Side-chain recognition between a minibinder and a universal stress protein

A site that mixes hydrocarbon with charge poses two problems at once: a binder must cover the nonpolar groups while leaving the charged ones either solvated or suitably paired. The universal stress protein from Lactobacillales presents such a site, where helices and a strand place isoleucine and phenylalanine among lysines and acidic residues.

Target sequence: MPQEYQRVLVAIDGSKESDLAFKKAVQVAKRNKAALISLHVINDSDSVFSYGYAGIDLNQLIANETKESKEKLDTLLLYAKEQGVDSVQSIIEFGNPKKLIAKTIPEKEKIDLIIVGATGLNAIERVLVGSVASYVITHAACDVLVVRDEISE

Starting minibinder, 66 residues: ERRPGEIYRRDDLSIILVRFRGRYYLVLFDGNRPVKVVELPEDMTDDELDRLIDELFEDQLRRRRQ

This is the structural model for those sequences.
């Protein structure tokens, strides 16, 4: 019997590869009549958050980052609904993308398939599998689907 | 039970529960404009959270009518 997925997580970071991963996740969720959970992790270790006490209003920083994340996820949610996915929701988390995507969120949400792009926003051109995807493959307790852009040449 | 990233909606208002460095925040949106951020106490019950969310929505709706 084909394996049936019930709760699918897709990781979003705004890159082209995460957009491709999302579109694949919509197809998978439709075929399986699964719940689709899209997750945007706002990495809180970058320089802006490191200087948060140096004259930046923390509440304003949280509000601005959440707004940007909400805008990305709202667009993707609309696409999923237009494609016929009945159960779709969004999650916004601040923290370490690797652990949140591989362990924390899948355990809380009872995810049985994690979908990620092969690379992310900061990937260099020669890297075929980024650090987040590598970590998820190694540490996830459920199936992982890594979505790649078409390899040219 | 409420989870980070969960979105509460009333009309065109929304509230997003986020977790940042071990603490929880509600971010209130009027449409796409963030209008308020509230840090939650560590020991807030689910009932207290529901009441706070309702209060935030009602307060913002009242502000719109002025």
């Amino acid at each position: 019997m084909p394996q049936e997925y019930q709760r699918v997580l897709v990781a979003i970071d705004g890159s082209k590869e995460s957009d491709l991963a999302f579109k694949k996740a919509v197809q998978v969720a439709k075929r399986n009549k699964a719940a689709l959970i899209s997750l945007h992790v706002i990495n809180d270790s970058d320089s802006v958050f490191s200087y948060g006490y140096a004259g930046i209003d923390l509440n304003q920083l949280i509000a601005n980052e959440t707004k940007e994340s909400k805008e990305k996820l709202d667009t993707l949610l609309l696409y999923a609904k237009e494609q016929g996915v009945d159960s779709v929701q969004s999650i916004i988390e601040f923290g370490n993308p690797k652990k949140l995507i591989a362990k924390t969120i899948p355990e809380k949400e009872k995810i049985d398939l994690i979908i990620v792009g092969a690379t992310g926003l900061n990937a260099i051109e020669r890297v075929l599998v980024g650090s987040v995807a590598s970590y998820v493959i190694t540490h996830a307790a459920c199936d992982v689907l890594v979505v790649r852009d078409e390899i040219s040449e | 039970e409420r989870r980070p990233g969960e979105i509460y909606r009333r009309d065109d208002l929304s509230i997003i529960l986020v977790r940042f460095r071990g603490r929880y925040y509600l971010v209130l949106f009027d449409g796409n404009r963030p209008v308020k951020v509230v840090e939650l106490p560590e020991d807030m019950t689910d009932d207290e959270l529901d009441r706070l969310i309702d209060e935030l929505f009602e307060d913002q709706l009242r502000r719109r009518r002025q």

All structures here are computed, as is every judgment that a replacement strengthens, weakens or preserves binding; nothing is measured.

At the start, the binder's strands lie mainly against the target's helical surface from Asn59 to Asp74. Its N-terminal loop reaches target Glu93 and Glu109, and the loop between its second and third strands approaches target Asp44, Phe49 and Phe94. Each mutant is compared with the parent sequence, the best design up to that point.

The first mutant changes proline 4 to valine and arginine 33 to glutamate. It ranks higher and becomes the parent sequence. Val4 keeps the N-terminal loop against target Glu93 and adds a backbone hydrogen bond to target Lys108, perhaps because valine has the amide hydrogen that proline lacks. On the fourth strand, where arginine had no steady partner, Glu33 forms a salt bridge with target Lys67. Either replacement could account for the gain.

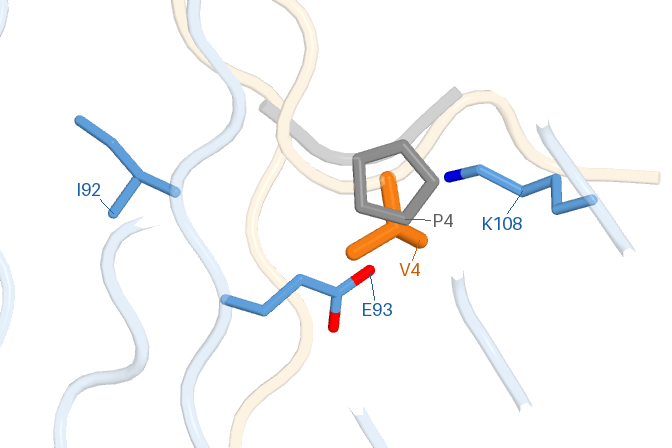
Proline 4 to valine beside target Ile92, Glu93 and Lys108, with the old side chain gray, the new one orange and target residues blue. The close-ups each come from a single predicted structure, whose polar contacts are dashed; the text counts only contacts that most of the models share.

With glutamate 6 to lysine and proline 34 to valine, the modelled interface improves, and both are carried forward. Binder Glu6 sat near the like charge of target Glu109; lysine turns that repulsion into a salt bridge and also touches target Ile91. On the fourth strand, Val34 retains target Ala63 but lets go of Lys67. The charge reversal is the readier explanation, although it is not tested alone.

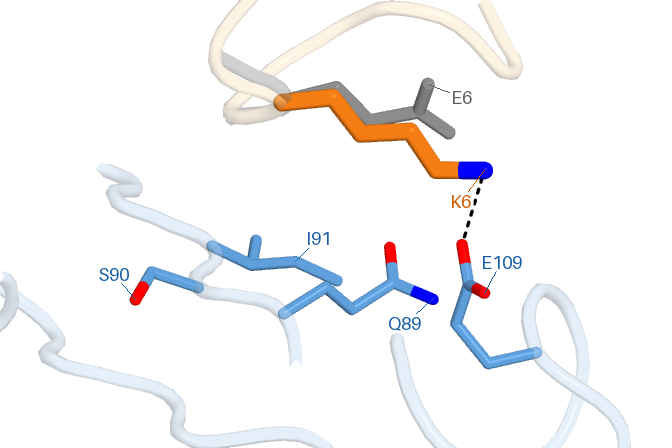
Glutamate 6 to lysine, with target Ile91 and Glu109.

Changing glycine 5 to methionine is predicted to weaken binding, so glycine stays. Methionine lies against target Ile91 and Glu93, but the loop's main-chain hydrogen bond with target Ile92 disappears. So do the contact of binder Val4 with target Glu93 and the salt bridge of binder Lys6. The added bulk appears to displace the loop.

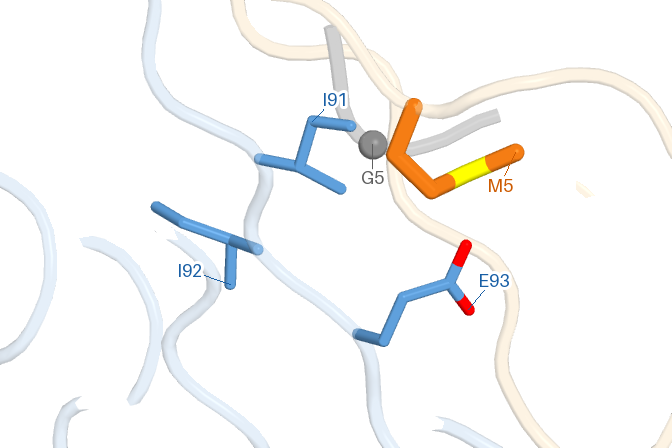
Glycine 5 to methionine, with target Ile91, Ile92 and Glu93.

Arginine 21 to lysine leaves predicted affinity about the same and is not adopted. From this loop position, arginine hydrogen-bonds to the backbones of target Asp44 and Phe49 and rests against Phe49. Lysine keeps only the bond to Asp44, which suggests that the other contacts add little.

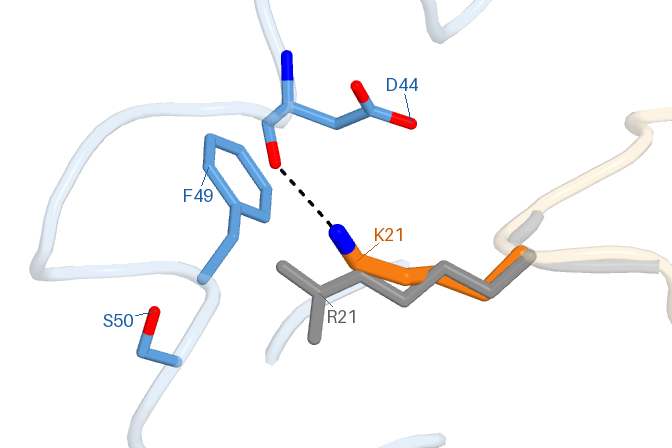
Arginine 21 to lysine, near target Asp44, Phe49 and Ser50.

A mutant combining arginine 21 to proline with valine 37 to lysine ranks far lower and is discarded. It cannot be placed reliably on the target, so its contacts are unknown. Proline would remove the loop's hydrogen-bond donors at position 21, and lysine would bring charge to a spot where valine meets target Asn59 and Ala63. Either could be responsible.

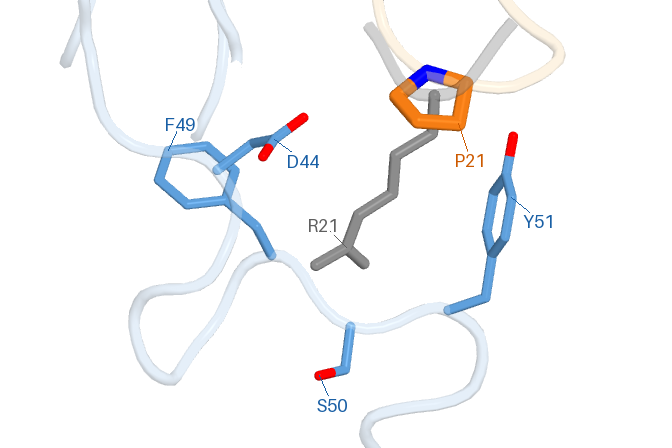
Arginine 21 to proline, with target Asp44, Phe49, Ser50 and Tyr51.

Phenylalanine 20 to proline is predicted to strengthen binding and enters the parent sequence. The smaller ring keeps target Phe49, Ile62 and Phe94 while giving up Asp44 and Leu58. Next door, binder Arg21 settles against target Asp44 and gains a backbone hydrogen bond to it. Proline restricts the main chain, and may shape this loop in a way that outweighs the lost surface.

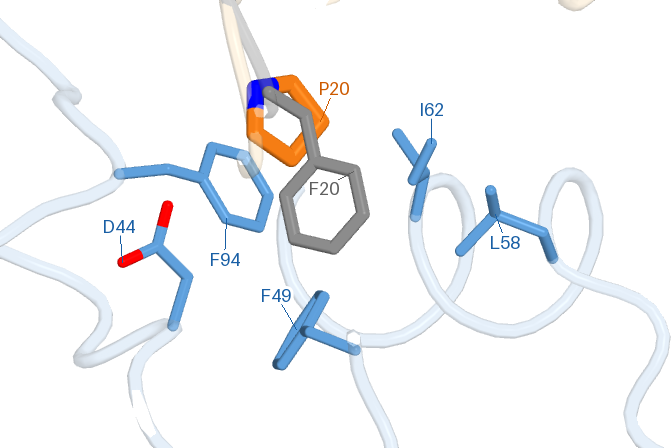
Phenylalanine 20 to proline, among target Asp44, Phe49, Leu58, Ile62 and Phe94.

When arginine 21 to isoleucine accompanies tyrosine 25 to glutamate, predicted affinity decreases sharply, and neither is kept. Ile21 preserves the backbone hydrogen bond to target Asp44 and the contacts with Asp44 and Phe49, but loses arginine's side-chain hydrogen bond. On the third strand, Glu25 still meets target Ile62, now setting an acidic side chain against hydrocarbon. Partly desolvating that charge is a plausible cost, though the two effects cannot be separated.

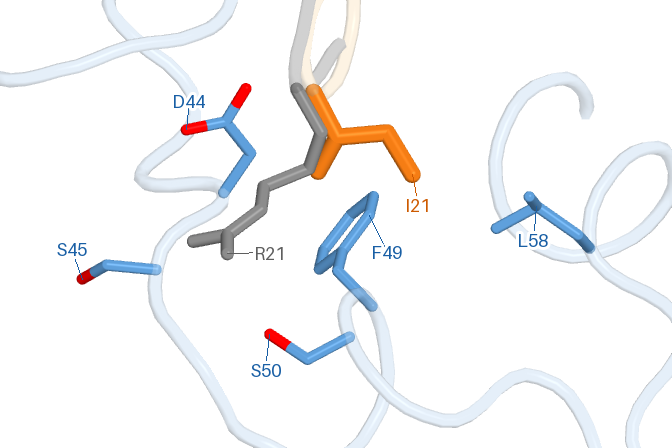
Arginine 21 to isoleucine, with target Asp44, Phe49 and Leu58.

Glycine 5 to isoleucine together with phenylalanine 29 to serine ranks far below the parent sequence, which stands. No trustworthy bound arrangement emerges. Serine is probably too small to cover target Thr66, Lys67 and Lys70 as the third-strand ring did, while isoleucine may disturb the N-terminal loop much as methionine does.

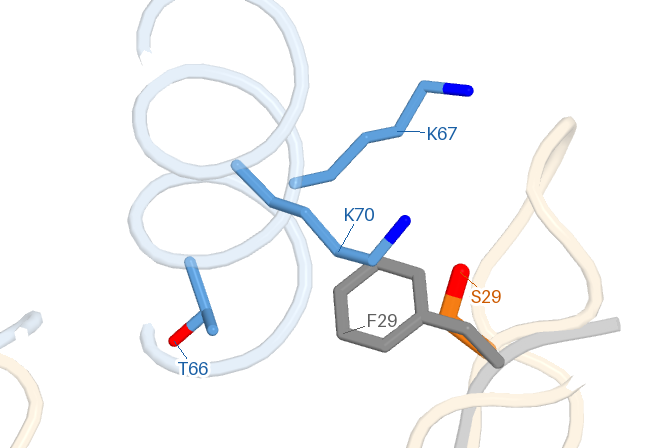
Phenylalanine 29 to serine, with the mutant laid onto the parent's pose beside target Thr66, Lys67 and Lys70.

Asparagine 32 to glutamate and valine 37 to leucine make no appreciable difference to predicted binding and are left behind. The loop asparagine only grazed the target helix, whereas glutamate sits near the like charges of target Glu71 and Asp74. Leu37 adds target Ile62 to its contacts with Asn59 and Ala63. Repulsion and extra packing may cancel, or both may be unimportant.

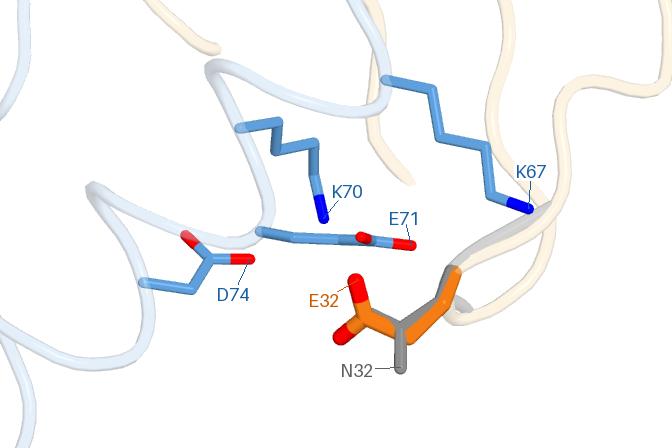
Asparagine 32 to glutamate, with target Lys67, Lys70, Glu71 and Asp74.

The mutant with arginine 9 to glutamate and isoleucine 16 to valine ranks about level with the parent sequence, which is retained. On the first strand, position 9 loses a salt bridge to target Asp74 but also escapes the like charge of target Lys70, possibly an even trade. On the second, the shorter Val16 leaves target Lys70 and merely brushes Thr66.

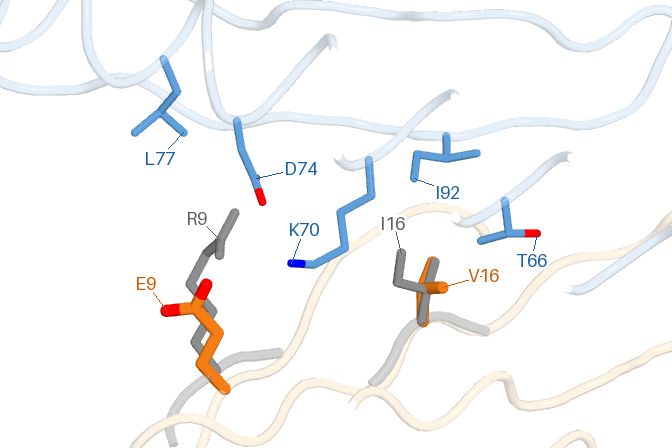
Arginine 9 to glutamate and isoleucine 16 to valine, with target Thr66, Lys70 and Asp74.

On changing glutamate 1 to glutamine, predicted affinity increases, and this mutant becomes the parent sequence. A negative charge is removed from the tip of the chain, yet both residues make only glancing contact with target Lys108. The contacts do not explain the gain.

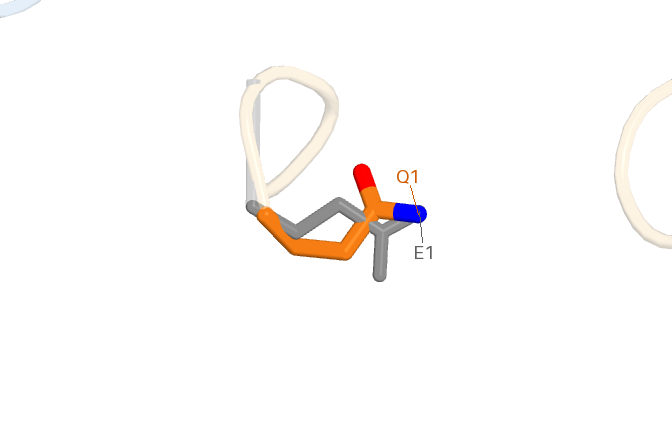
Glutamate 1 to glutamine, with no target residue near enough to draw.

With arginine 21 to serine and valine 27 to glutamine, the modelled interface deteriorates greatly, and both are dropped. Ser21 keeps the backbone hydrogen bond to target Asp44 and adds a bond to target Ser50, but loses arginine's packing against Asp44. On the third strand, Gln27 touches target Thr66 as valine did and also hydrogen-bonds to it. New hydrogen bonds replace bonds to water, so they may not repay the loss of a long side chain or a nonpolar one.

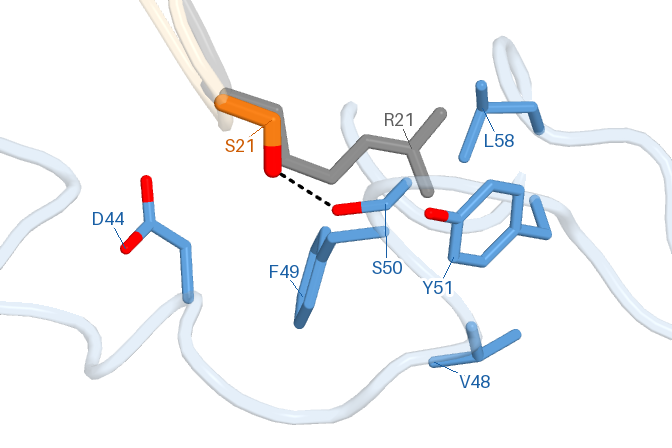
Arginine 21 to serine, near target Asp44, Phe49 and Ser50.

Arginine 2 to lysine with valine 27 to phenylalanine is predicted to weaken binding severely, and the parent sequence is unchanged. Lys2 gains a backbone hydrogen bond to target Lys108, which arginine scarcely reached. Phe27 trades target Thr66 for Ile62 and Ala63, while binder Val34 and Val37 lose target Ala63 and Asn59, respectively. The large ring may wedge the fourth strand away from the helix, although its effect is not isolated.

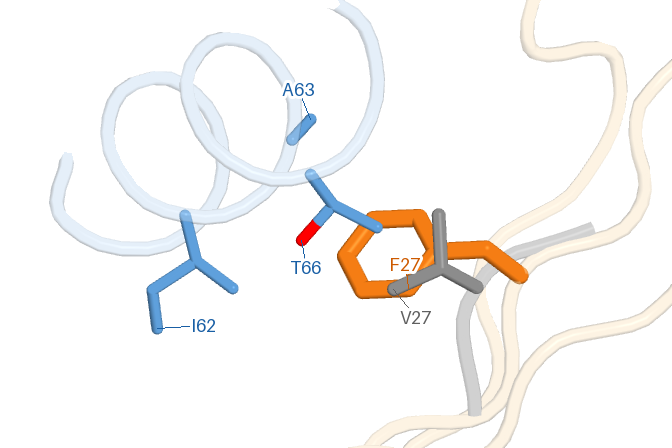
Valine 27 to phenylalanine, with target Ile62, Ala63 and Thr66.

Arginine 2 to glutamine ranks about the same and is not taken up. Both residues only skim target Lys108, so a positive charge at this loop position seems dispensable.

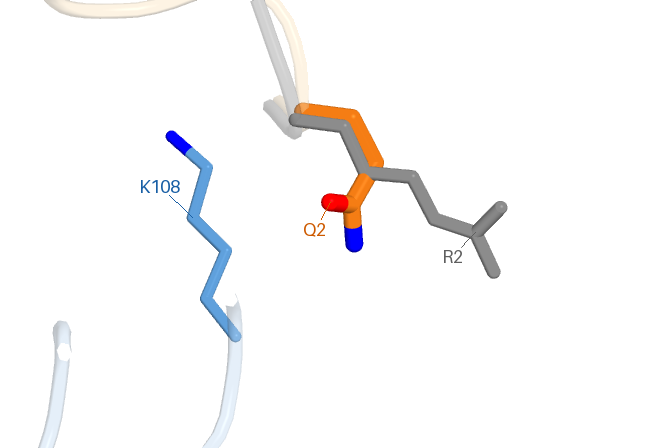
Arginine 2 to glutamine, beside target Lys108.

Lysine 36 to glutamate leaves predicted binding essentially unchanged, and lysine remains. Neither side chain has a steady target partner, which probably explains why this fourth-strand position tolerates a reversed charge.

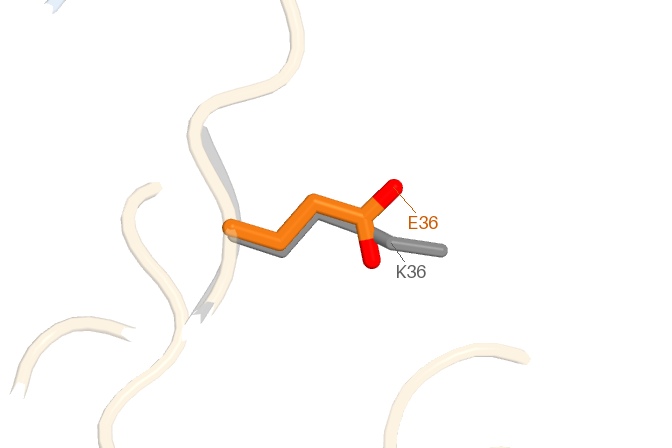
Lysine 36 to glutamate, with no target residue close enough to show.

For valine 4 to phenylalanine combined with valine 18 to glutamate, predicted affinity decreases steeply, and both valines stay. Phe4 holds the backbone hydrogen bond to target Lys108 but loses contact with Glu93. On the second strand, valine offered target Phe94 a nonpolar partner; Glu18 brings charge against target Ile92 and Phe94, close to the like charge of Glu93. Both changes may contribute.

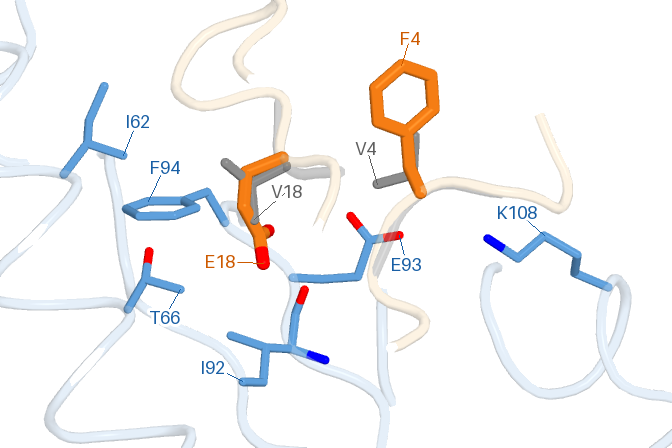
Valine 18 to glutamate and valine 4 to phenylalanine, with target Ile92, Glu93, Phe94 and Lys108.

The pairing of valine 4 to alanine with valine 18 to isoleucine ranks far lower and is set aside. Ala4 hardly reaches target Glu93 and loses the hydrogen bond to Lys108. Ile18 still meets target Phe94, and binder Ile16 gains target Thr66 and Ile92. A loosened N-terminal loop is a reasonable inference, but the extra bulk at position 18 cannot be excluded.

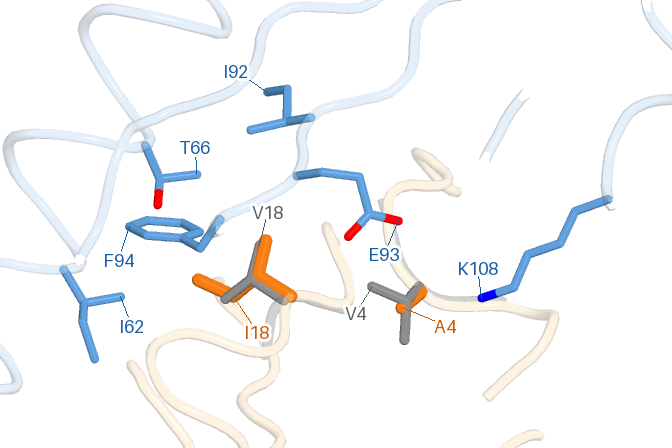
Valine 18 to isoleucine and valine 4 to alanine, with target Ile92, Glu93, Phe94 and Lys108.

With valine 4 to serine and lysine 6 to arginine, the modelled interface deteriorates, so neither is retained. Ser4 hydrogen-bonds to target Glu93 in place of valine's packing, and the backbone bond to target Lys108 is lost. Arg6 preserves the salt bridge with target Glu109, which points tentatively to position 4 as the cause.

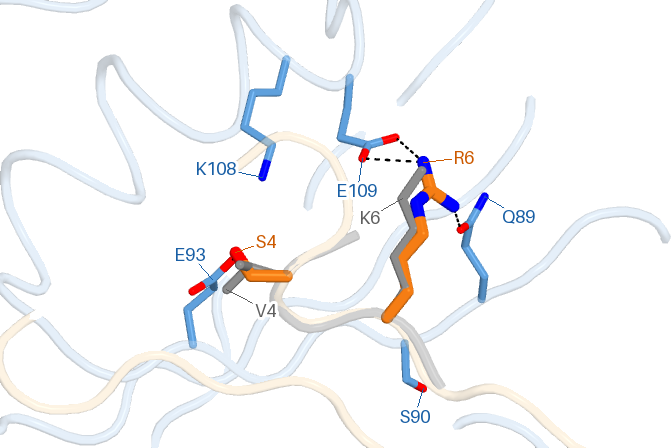
Valine 4 to serine and lysine 6 to arginine, with target Glu93, Lys108 and Glu109.

The best design overall carries Gln1, Val4, Lys6, Pro20, Glu33 and Val34. It ranks far above the starting binder, and its interface is predicted with confidence.

Final sequence: QRRVGKIYRRDDLSIILVRPRGRYYLVLFDGNEVVKVVELPEDMTDDELDRLIDELFEDQLRRRRQ

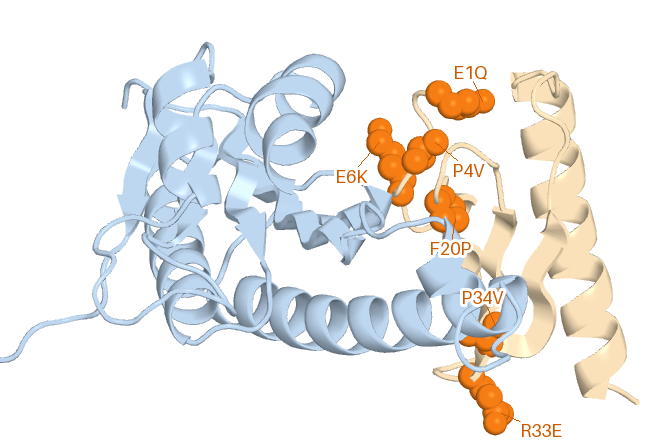
The final complex, with the target pale blue, the binder pale orange and side chains that differ from the start as orange spheres.

The predictions favor a binder that fastens a loop at each side of a largely nonpolar sheet. In one loop, Val4 meets target Glu93 and bonds through its backbone to Lys108, Gly5 pairs with the main chain of target Ile92, and a positive residue at position 6 answers target Glu109. In the other, Pro20 contacts target Ile62 and Phe94, and a long hydrogen-bond donor at position 21 engages target Asp44. Across the sheet, binder Tyr25 covers target Ile62, binder Phe29 spans target Thr66, Lys67 and Lys70, and compact valines at 18, 27, 34 and 37 meet target Phe94, Thr66, Ala63 and Asn59, respectively. Binder positions 2 and 36 appear permissive.

The predictions disfavor bulk at binder position 5. Less certainly, since the evidence comes from paired replacements, they also disfavor giving up valine at 4, acids at 18 or 25, a large or polar residue at 27, a small one at 29 and lysine at 37. On this surface they tend to reward close fit and intact backbone hydrogen bonds over the simple addition of contacts.